# Fitting a minibinder to the helical face of a DUF465 protein

A surface that mixes hydrocarbon with charge poses an awkward chemical problem: a binder must cover the nonpolar side chains while leaving the charged ones with either water or a partner. The target here, a DUF465 domain-containing protein from Alphaproteobacteria, presented such a site, with alanines, leucines and isoleucines lying among basic and acidic residues.

Target sequence: MPHRRISHQSLISRIATLRRRHAKIDARIDDEQRRPMPDIARLKRLKQERLGLKDAIAITRAIADRHNPDSARTG

The starting design, an 83-residue minibinder that met the target with its first and third helices: DDFLDEMFEIALIVTNIILEIQAGAGPGVYSVNEISTLIAALRDYKRALERYQRENGPDSEDARFLIDYYRRLIARLEYYRDQ

Folding the sequences together gives this model.
């Protein structure tokens, strides 16, 4: 497969999408925890998904910061 | 820095693999053996990052971030391997 470069704008758009998904999962966890009989297995799966989305946001932001032409690293 | 750029790209690829596993894109997308092989590769990459950090300065923020990130990728894959 040819190597693809991910543009800075594409990374920013992806971060927004990932943040939206994270918020939806966070809300689903809150809803499940409030039920009279929360499903423990479902909570475990949702919490793992939330961790994956948090990690995906973190790496995508880090790459976007490296590609940002306005990034200032020097003091 | 071509090395760090490559490590970031690999981290993103593996992250997307984990997101696909979580979304249930296919129950047999990866076998236990394939996940174990990926974990071993990530451990090798993490060691290469640690060597890079020692040789190029302990203050590299990107190297420090990636070392911790690769640790997290390994932990996520171990969870799914053991499911």
């Amino acid at each position: 497969m040819p190597h693809r470069r991910i543009s800075h704008q594409s990374l920013i758009s992806r971060i927004a999408t990932l943040r939206r998904r994270h918020a939806k999962i966070d809300a689903r966890i809150d809803d499940e925890q409030r039920r009279p009989m929360p499903d423990i297995a479902r909570l475990k799966r949702l919490k793992q998904e939330r961790l994956g989305l948090k990690d995906a946001i973190a790496i995508t932001r880090a790459i976007a910061d490296r590609h940002n032409p306005d990034s200032a690293r020097t003091g | 820095d071509d090395f760090l750029d490559e490590m970031f790209e690999i981290a993103l690829i593996v992250t997307n693999i984990i997101l696909e596993i979580q979304a249930g894109a296919g129950p047999g997308v990866y076998s236990v053996n394939e996940i174990s092989t990926l974990i071993a590769a990530l451990r090798d990459y993490k060691r290469a990052l640690e060597r890079y950090q020692r040789e190029n300065g302990p203050d590299s923020e990107d190297a420090r971030f990636l070392i911790d990130y690769y640790r997290r990728l390994i932990a996520r894959l171990e969870y799914y391997r053991d499911q």

Every effect on binding described here, like every structure, came from computation rather than experiment. Each variant was built from the best design up to that point, called the working design, and compared with it.

## The hydrophobic center and its charged border

The first variant combined Glu9 to Gln, Ala11 to Met, Leu12 to Ile and Leu66 to Val. On the binder's first helix, Ala11 had rested against target Ile59 and Leu12 against target Ile63, while Glu9 had no lasting partner. Leu66, on the third helix, had grazed target Ile59. With these replacements introduced, binding was predicted to weaken greatly. The binder could not be placed reliably, so no new contacts could be read. Methionine may have crowded a space suited to alanine, but it was not tested alone.

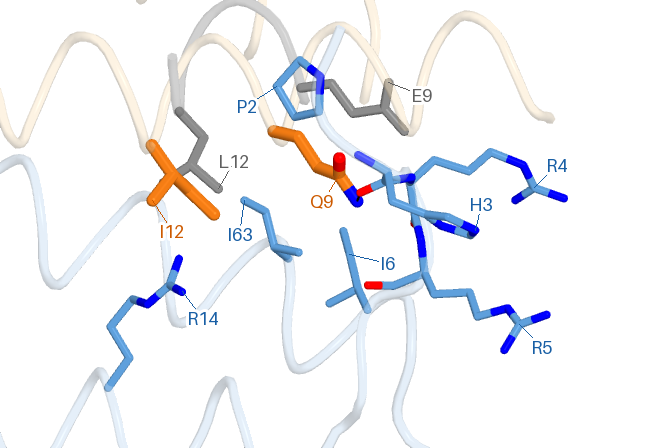
Leu12 to Ile and Glu9 to Gln, with old side chains in gray, new ones in orange, and target residues including Ile6, Arg14 and Ile63 in blue. In every panel, a dashed line is a polar contact in that particular model; the discussion ignores those that don't recur across predictions.

Next came Leu12 to Val, Leu19 to Ala, Phe65 to Trp and Leu66 to Met. The three leucines had touched target Ile63, Ala56 and, lightly, Ile59, respectively, and Phe65 had covered target Ala58, Ile59 and Ala62. Computed binding strength was far lower than for the working design, and no dependable arrangement emerged. Shrinking side chains on one helix while enlarging one on the other could have spoiled the fit, even though all remained hydrophobic.

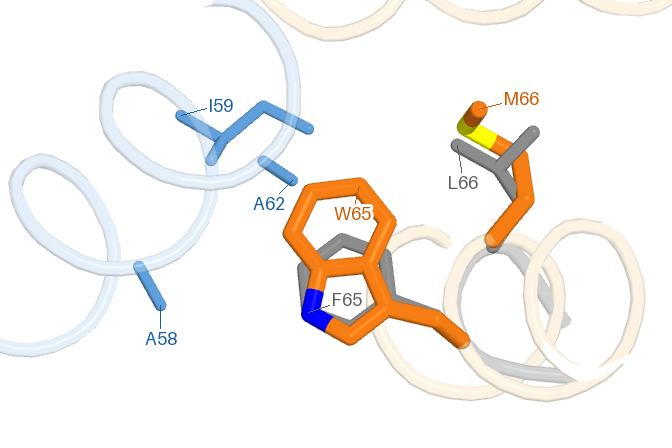
Phe65 to Trp and Leu66 to Met, superimposed on the earlier design's pose beside target Ala58, Ile59 and Ala62.

Another variant carried Thr15 to Ile, Phe65 to Arg, Tyr69 to Leu and Tyr79 to Phe. Thr15, Phe65 and Tyr69 had all lain against target Ile59, with Tyr69 also hydrogen bonding to the backbone of target Asp55. Tyr79 had leaned on target Lys44 and Gln48. Per the model, binding moved sharply downward, and the binder's position became uncertain. Putting a charged arginine over a nonpolar patch was one plausible cause, though the replacements could not be judged separately.

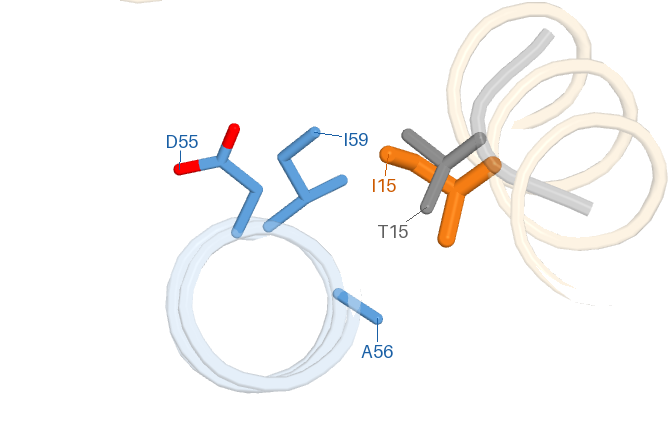
Thr15 to Ile, with target Asp55, Ala56 and Ile59.

Asp62 to Gln and Arg76 to Tyr were made together on the third helix. Asp62 had formed a salt bridge with target Arg66, and Arg76 had paired with target Asp55 while lying against target Leu51. Predicted affinity worsened greatly. The binder shifted, and neither new side chain kept a steady hold on the target, suggesting that one or both charges had helped align the helices.

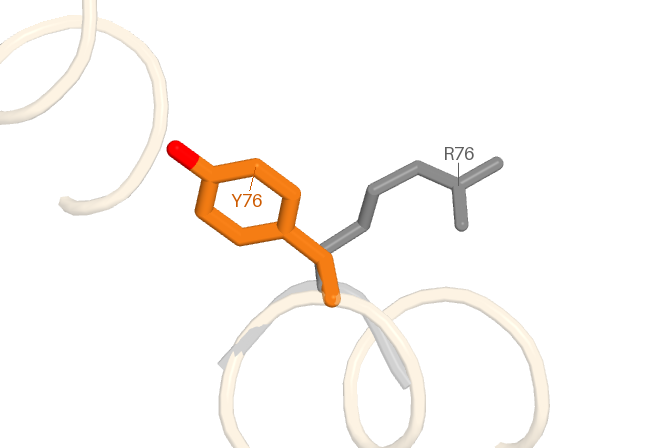
Arg76 to Tyr, with the old binder superimposed on the new pose and no target residue near enough to draw.

Leu66 to Met was then made alone, at the binder position that only brushed target Ile59. With methionine there, binding was expected to weaken. The new side chain actually settled more fully against Ile59, so the contacts did not explain the loss. Ordering a flexible methionine may have cost more than the packing returned.

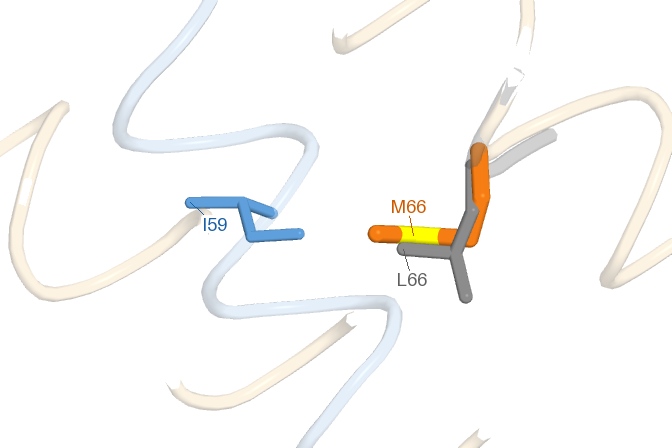
Leu66 to Met beside target Ile59.

## Along the first helix and across to the third

Phe8 to Asn, Asn16 to Arg, Gln22 to Leu and Arg76 to Ile spanned the interface. Phe8 had covered target Ile59, Ile63 and Arg66. Asn16 had hydrogen bonded to target Arg14 and Gln22 to the backbone of target Gln48, while Arg76 had paired with target Asp55. Modelled binding strength seemed far below that of the working design, with no trustworthy placement. Lost aromatic packing, lost polar partners and a new positive charge near target Arg14 could each have contributed.

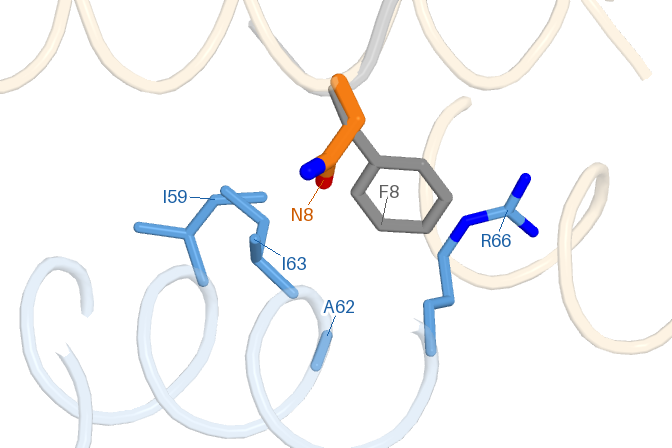
Phe8 to Asn, overlaid on the earlier design's pose with target Ile59, Ala62, Ile63 and Arg66.

Leu19 to Tyr came with Asp62 to Glu. The leucine had sat against target Ala56, and the aspartate had paired with target Arg66. In the model, binding fell steeply, and the complex had no well-defined geometry. Glutamate preserved the charge, which made the bulky, partly polar tyrosine the more obvious suspect, although lengthening the acid might also have mattered.

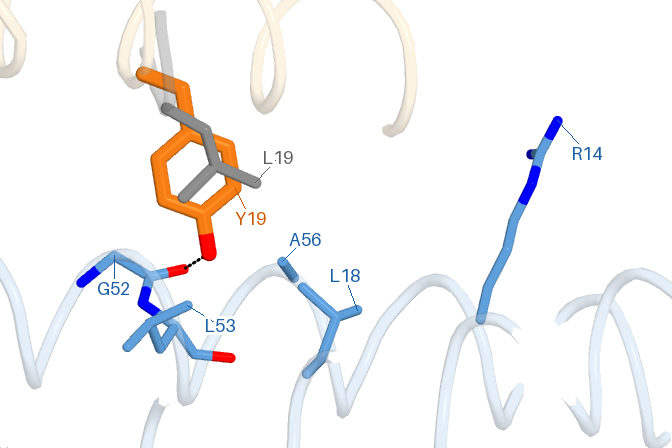
Leu19 to Tyr among target Arg14, Leu18, Gly52, Leu53 and Ala56.

Leu19 to Asp changed only the binder residue facing target Ala56. Computed affinity was much worse. The aspartate formed a salt bridge with target Arg21, but binder Thr15 left target Ile59, Gln22 lost its hydrogen bond to target Gln48, and Tyr79 left target Lys44. An ion pair apparently could not substitute for a leucine against this nonpolar stretch, and the disturbance spread well beyond the replaced residue.

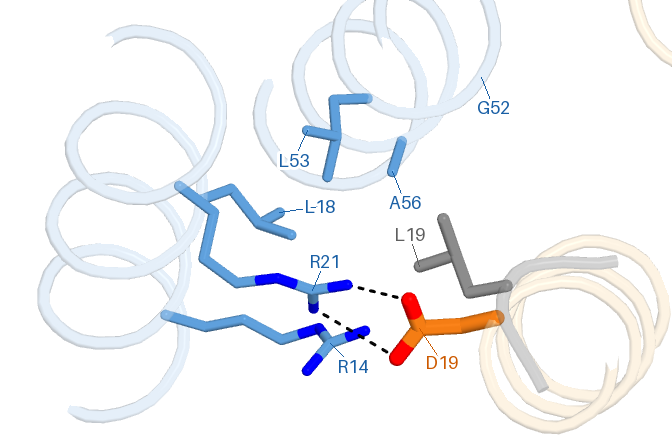
Leu19 to Asp, with target residues including Arg21, Leu53 and Ala56.

The next variant joined Thr15 to Phe, Asn16 to Tyr, Arg76 to Ile and Tyr79 to Gln. Thr15 had touched target Ala56 and Ile59, and Asn16 had bonded to target Arg14. Arg76 had engaged target Leu51 and Asp55, and Tyr79 target Lys44 and Gln48. Once these replacements were introduced, predicted binding weakened severely, and no reliable docking remained. Adjacent aromatic rings may have held the first helix away from the target, with the loss of Arg76 another possible cause.

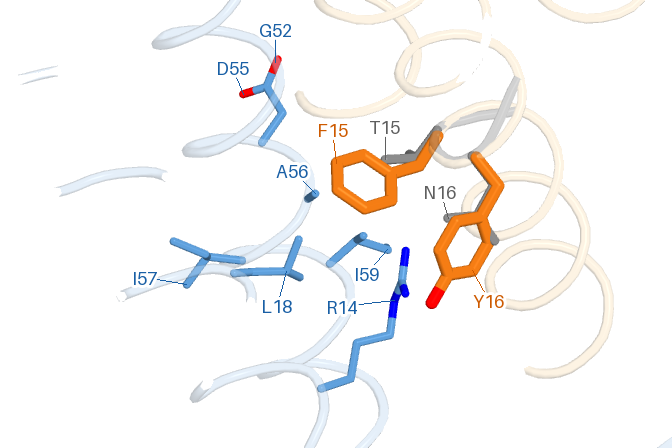
Thr15 to Phe and Asn16 to Tyr, overlaid on the earlier design's pose near target residues including Arg14, Ala56 and Ile59.

## Around target Asp55 and Arg66

Tyr69 to Ile and Arg72 to His altered neighbors of target Asp55. Tyr69 had bonded to its backbone and lain against both it and target Ile59, while Arg72 had formed a salt bridge with its side chain. Predicted binding strength was far lower than for the working design. Ile69 retained contact with Ile59, and His72 touched and hydrogen bonded to Asp55. Elsewhere, binder Leu19 reached target Leu53 and Phe8 left target Ile59. A mostly neutral histidine was plausibly a poorer partner for the acid, but the isoleucine could have shared the blame.

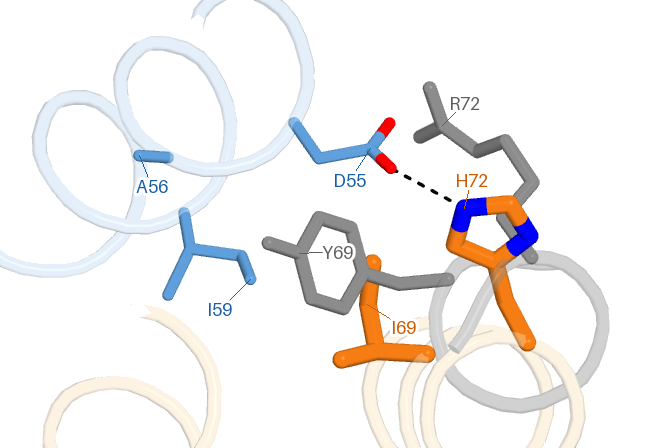
Tyr69 to Ile and Arg72 to His, with target Asp55, Ala56 and Ile59.

Asp5 to Glu lengthened an acid near the start of the first helix that had paired with target Arg66. Per the model, binding moved neither up nor down appreciably, and the replacement was not kept. Glutamate made the same salt bridge, probably because the flexible arginine could accommodate either length.

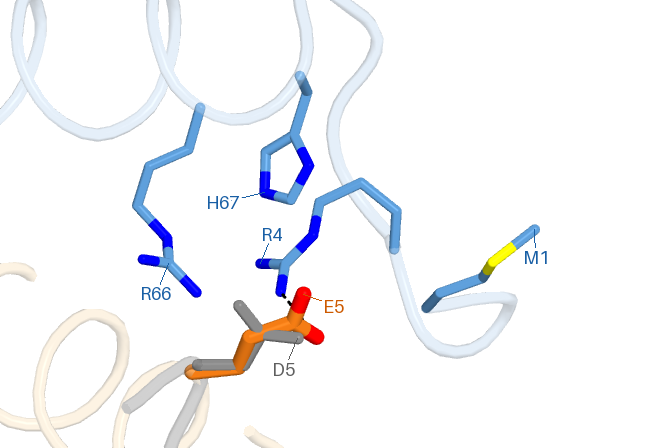
Asp5 to Glu, with target Met1, Arg4, Arg66 and His67.

Tyr69 to Ala, made alone, removed the ring that had lain on target Asp55 and Ile59, along with its hydrogen bond to the Asp55 backbone. Predicted affinity improved, and this variant became the working design. Ala69 still touched Ile59. Binder Leu73 now reached that isoleucine too, and Leu19 met target Leu53, although Phe8 drew away from Ile59. The tyrosine may have acted as a spacer, with its hydrogen bond worth less than the fit that a small residue allowed.

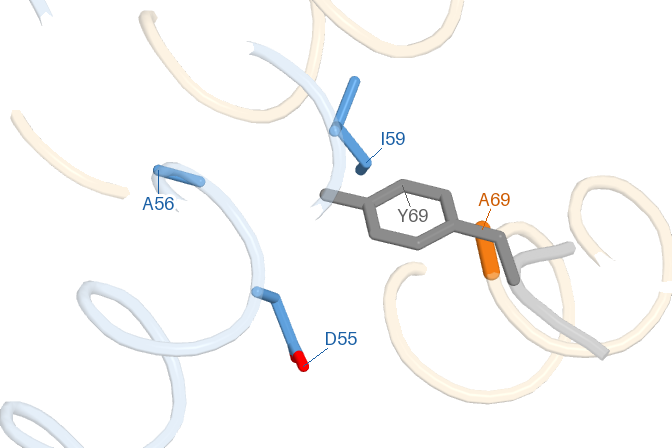
Tyr69 to Ala opposite target Asp55, Ala56 and Ile59.

## The flanks near target Ile63, Glu49 and Asp55

On the design carrying Ala69, Leu12 to Met replaced a side chain that had rested on target Ile63. With methionine introduced, binding was predicted to stay about the same, so leucine remained. Met12 extended to target Ile6, Leu11 and Arg14 while keeping Ile63, and binder Thr15 gained a hydrogen bond to Arg14. The wider reach brought no clear benefit, perhaps because it required restraining a flexible chain.

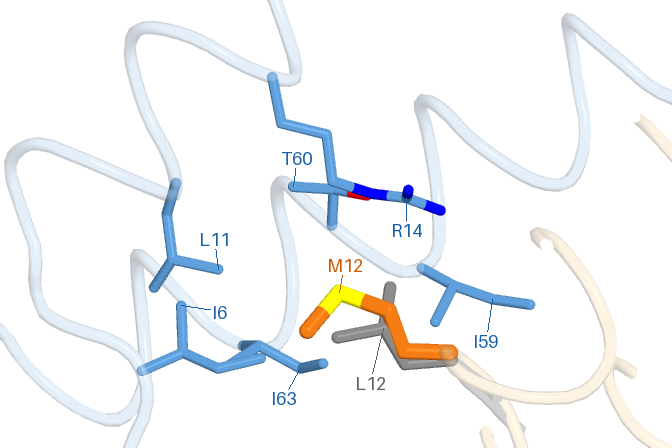
Leu12 to Met, with target residues including Ile6, Leu11, Arg14 and Ile63.

Gln22 to Tyr was paired with Ala69 to Ile. In the working design, Gln22 had lain against target Glu49 and Ala69 against target Ile59. Computed binding strength seemed lower for this variant. Tyr22 touched target Gln48 as well as Glu49, Ile69 stayed on Ile59, and binder Leu12 also reached Ile59, so the contacts offered no direct explanation. Renewed bulk at position 69 would fit the spacer interpretation, though the tyrosine's effect could not be separated from it.

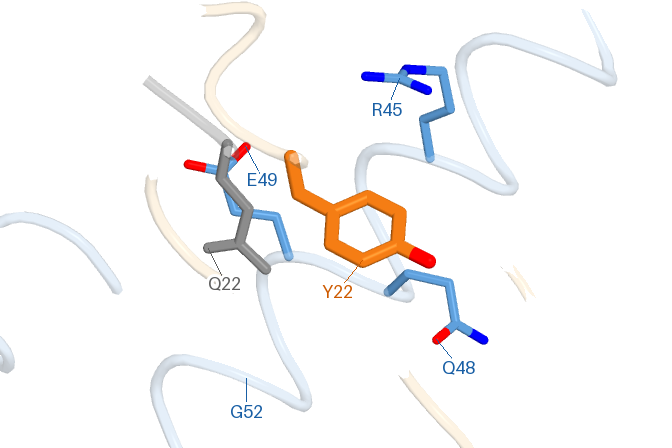
Gln22 to Tyr beside target Arg45, Gln48, Glu49 and Gly52.

Glu6 to Arg and Leu12 to Phe both fell on the first helix, where Glu6 had no persistent target partner and Leu12 had touched target Ile63. According to the model, binding moved upward, and both replacements entered the working design. Phe12 lay against target Ile6, Arg14 and Ile63, and binder Thr15 hydrogen bonded to Arg14. Since methionine had reached similar partners without a gain, a rigid, flat ring may have filled the space better. Arg6 made no steady contact, but a longer-range effect of the charge reversal could not be excluded.

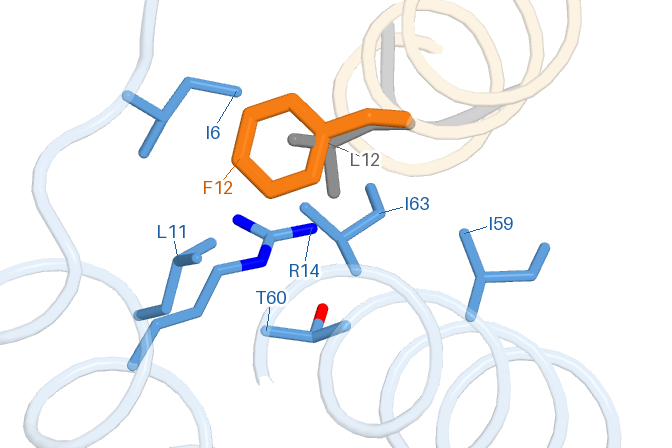
Leu12 to Phe among target residues including Ile6, Arg14 and Ile63.

Asp62 to Asn and Arg72 to Glu followed. Asp62 had formed a salt bridge with target Arg66, and Arg72 had lain alongside target Asp55. Expected affinity worsened. Asn62 only skimmed Arg66, while Glu72 stayed against Asp55, bringing like charges together. Lost attraction and new repulsion were both reasonable explanations.

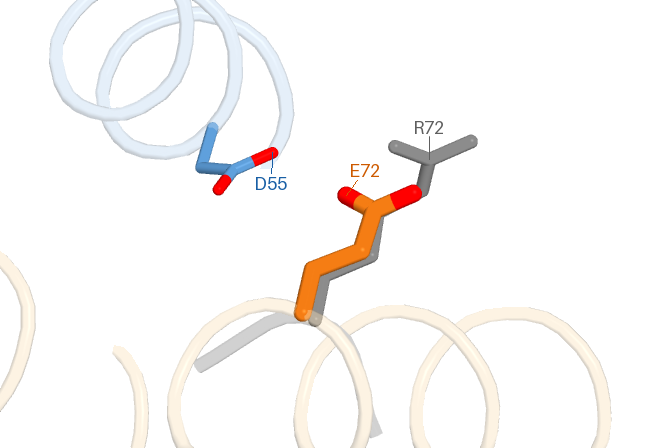
Arg72 to Glu next to target Asp55.

## The rim near target Gln48 and the binder's other surfaces

One variant combined Thr15 to Ser, Ala23 to Ser, Tyr79 to Phe and Tyr80 to Glu. Thr15 had bonded to target Arg14 and touched target Ala56 and Ile59, while Ala23 had no regular partner. Tyr79 had leaned on target Gln48, and Tyr80 had grazed target Gln48 and Glu49. With this set introduced, binding was predicted to improve, and all four were carried forward.

Ser15 kept only the contact with Ala56, Ser23 brushed target Arg21 and Glu49, Phe79 covered target Lys44 and Gln48, and Glu80 had no lasting contact. Binder Leu19 gained target Gly52 and Ala56, while Phe8 lost target Ala62. A smaller residue at position 15 may have let the first helix seat Leu19 better, consistent with the poor predictions for variants bearing isoleucine or phenylalanine there. No variant isolated that effect, however.

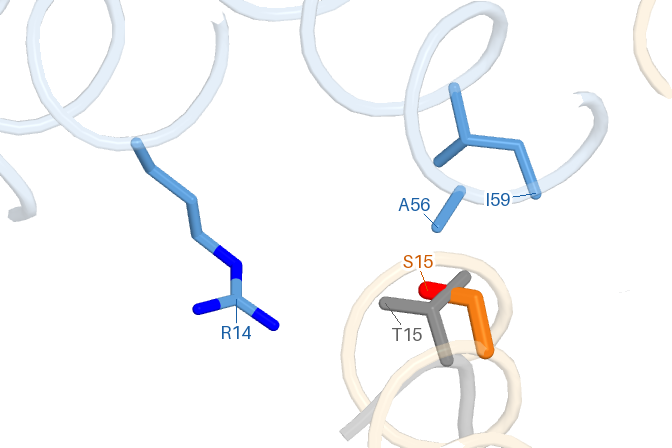
Thr15 to Ser, with target Arg14, Ala56 and Ile59.

Phe79 to Trp enlarged the binder ring lying on target Lys44 and Gln48. Modelled binding strength seemed level with the working design, which kept its phenylalanine. Tryptophan held the same partners and added target Arg45. This edge apparently had room for a larger ring, but touching another mobile, charged side chain may have been worth little.

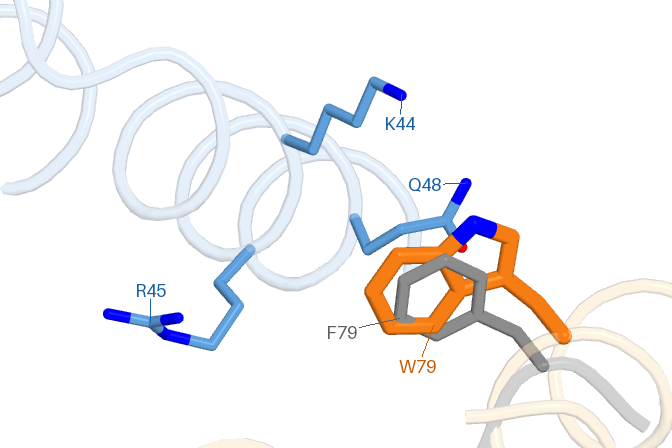
Phe79 to Trp beside target Lys44, Arg45 and Gln48.

Ile13 to Glu on the first helix accompanied Ile35 to Gly, Ala41 to Glu and Asp44 to Phe on the second. None of these binder residues had been in steady contact with the target. Per the model, binding hardly moved, and the replacements were not adopted. The new residues also stayed out of the interface, which probably accounted for the result, though it did not show that they were harmless to folding.

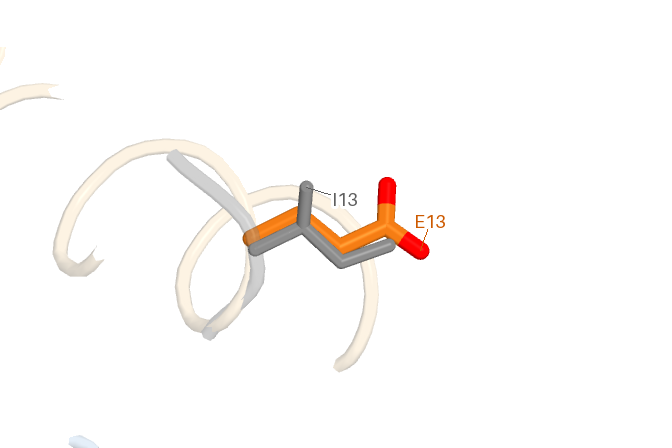
Ile13 to Glu, with no target residue close enough to be shown.

## The interface as a whole

The best design overall carried Glu6 to Arg, Leu12 to Phe, Thr15 to Ser, Ala23 to Ser, Tyr69 to Ala, Tyr79 to Phe and Tyr80 to Glu. It was predicted to bind far better than the starting design, and its interface was modelled with confidence.

Final sequence: DDFLDRMFEIAFIVSNIILEIQSGAGPGVYSVNEISTLIAALRDYKRALERYQRENGPDSEDARFLIDAYRRLIARLEFERDQ

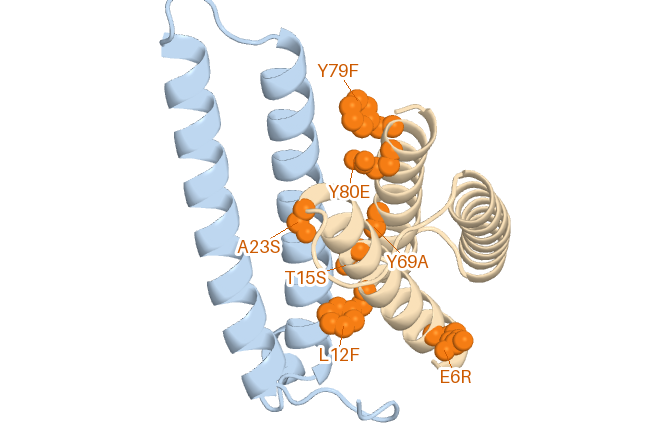
The final complex, with the target in pale blue, the binder in pale orange, and side chains that differ from the start as orange spheres.

The predictions favored a closely fitted nonpolar center over target Ala56, Ile59 and Ile63, supplied by binder Phe8, Ala11, Phe12, Leu19, Phe65, Ala69 and Leu73. The clearest evidence, from single replacements, supported alanine over tyrosine at 69, leucine over aspartate at 19, and leucine over methionine at nearby 66. A small serine at 15 and a phenylalanine at 12 were favored as parts of combined changes. At the rim, phenylalanine and tryptophan served about equally at position 79.

Around that center, the favored designs kept complementary polar groups: acids at binder positions 5 and 62 for target Arg66, arginines at 72 and 76 for target Asp55, and the amides of Asn16 and Gln22 for target Arg14 and the backbone of target Gln48. The predictions argued against putting charge into the nonpolar center, removing or reversing the matched charges, and adding bulk at binder positions 15, 19 and 69, although much of that evidence came from combined replacements. They favored small side chains facing the middle of the target helix, with larger rings out on its flanks.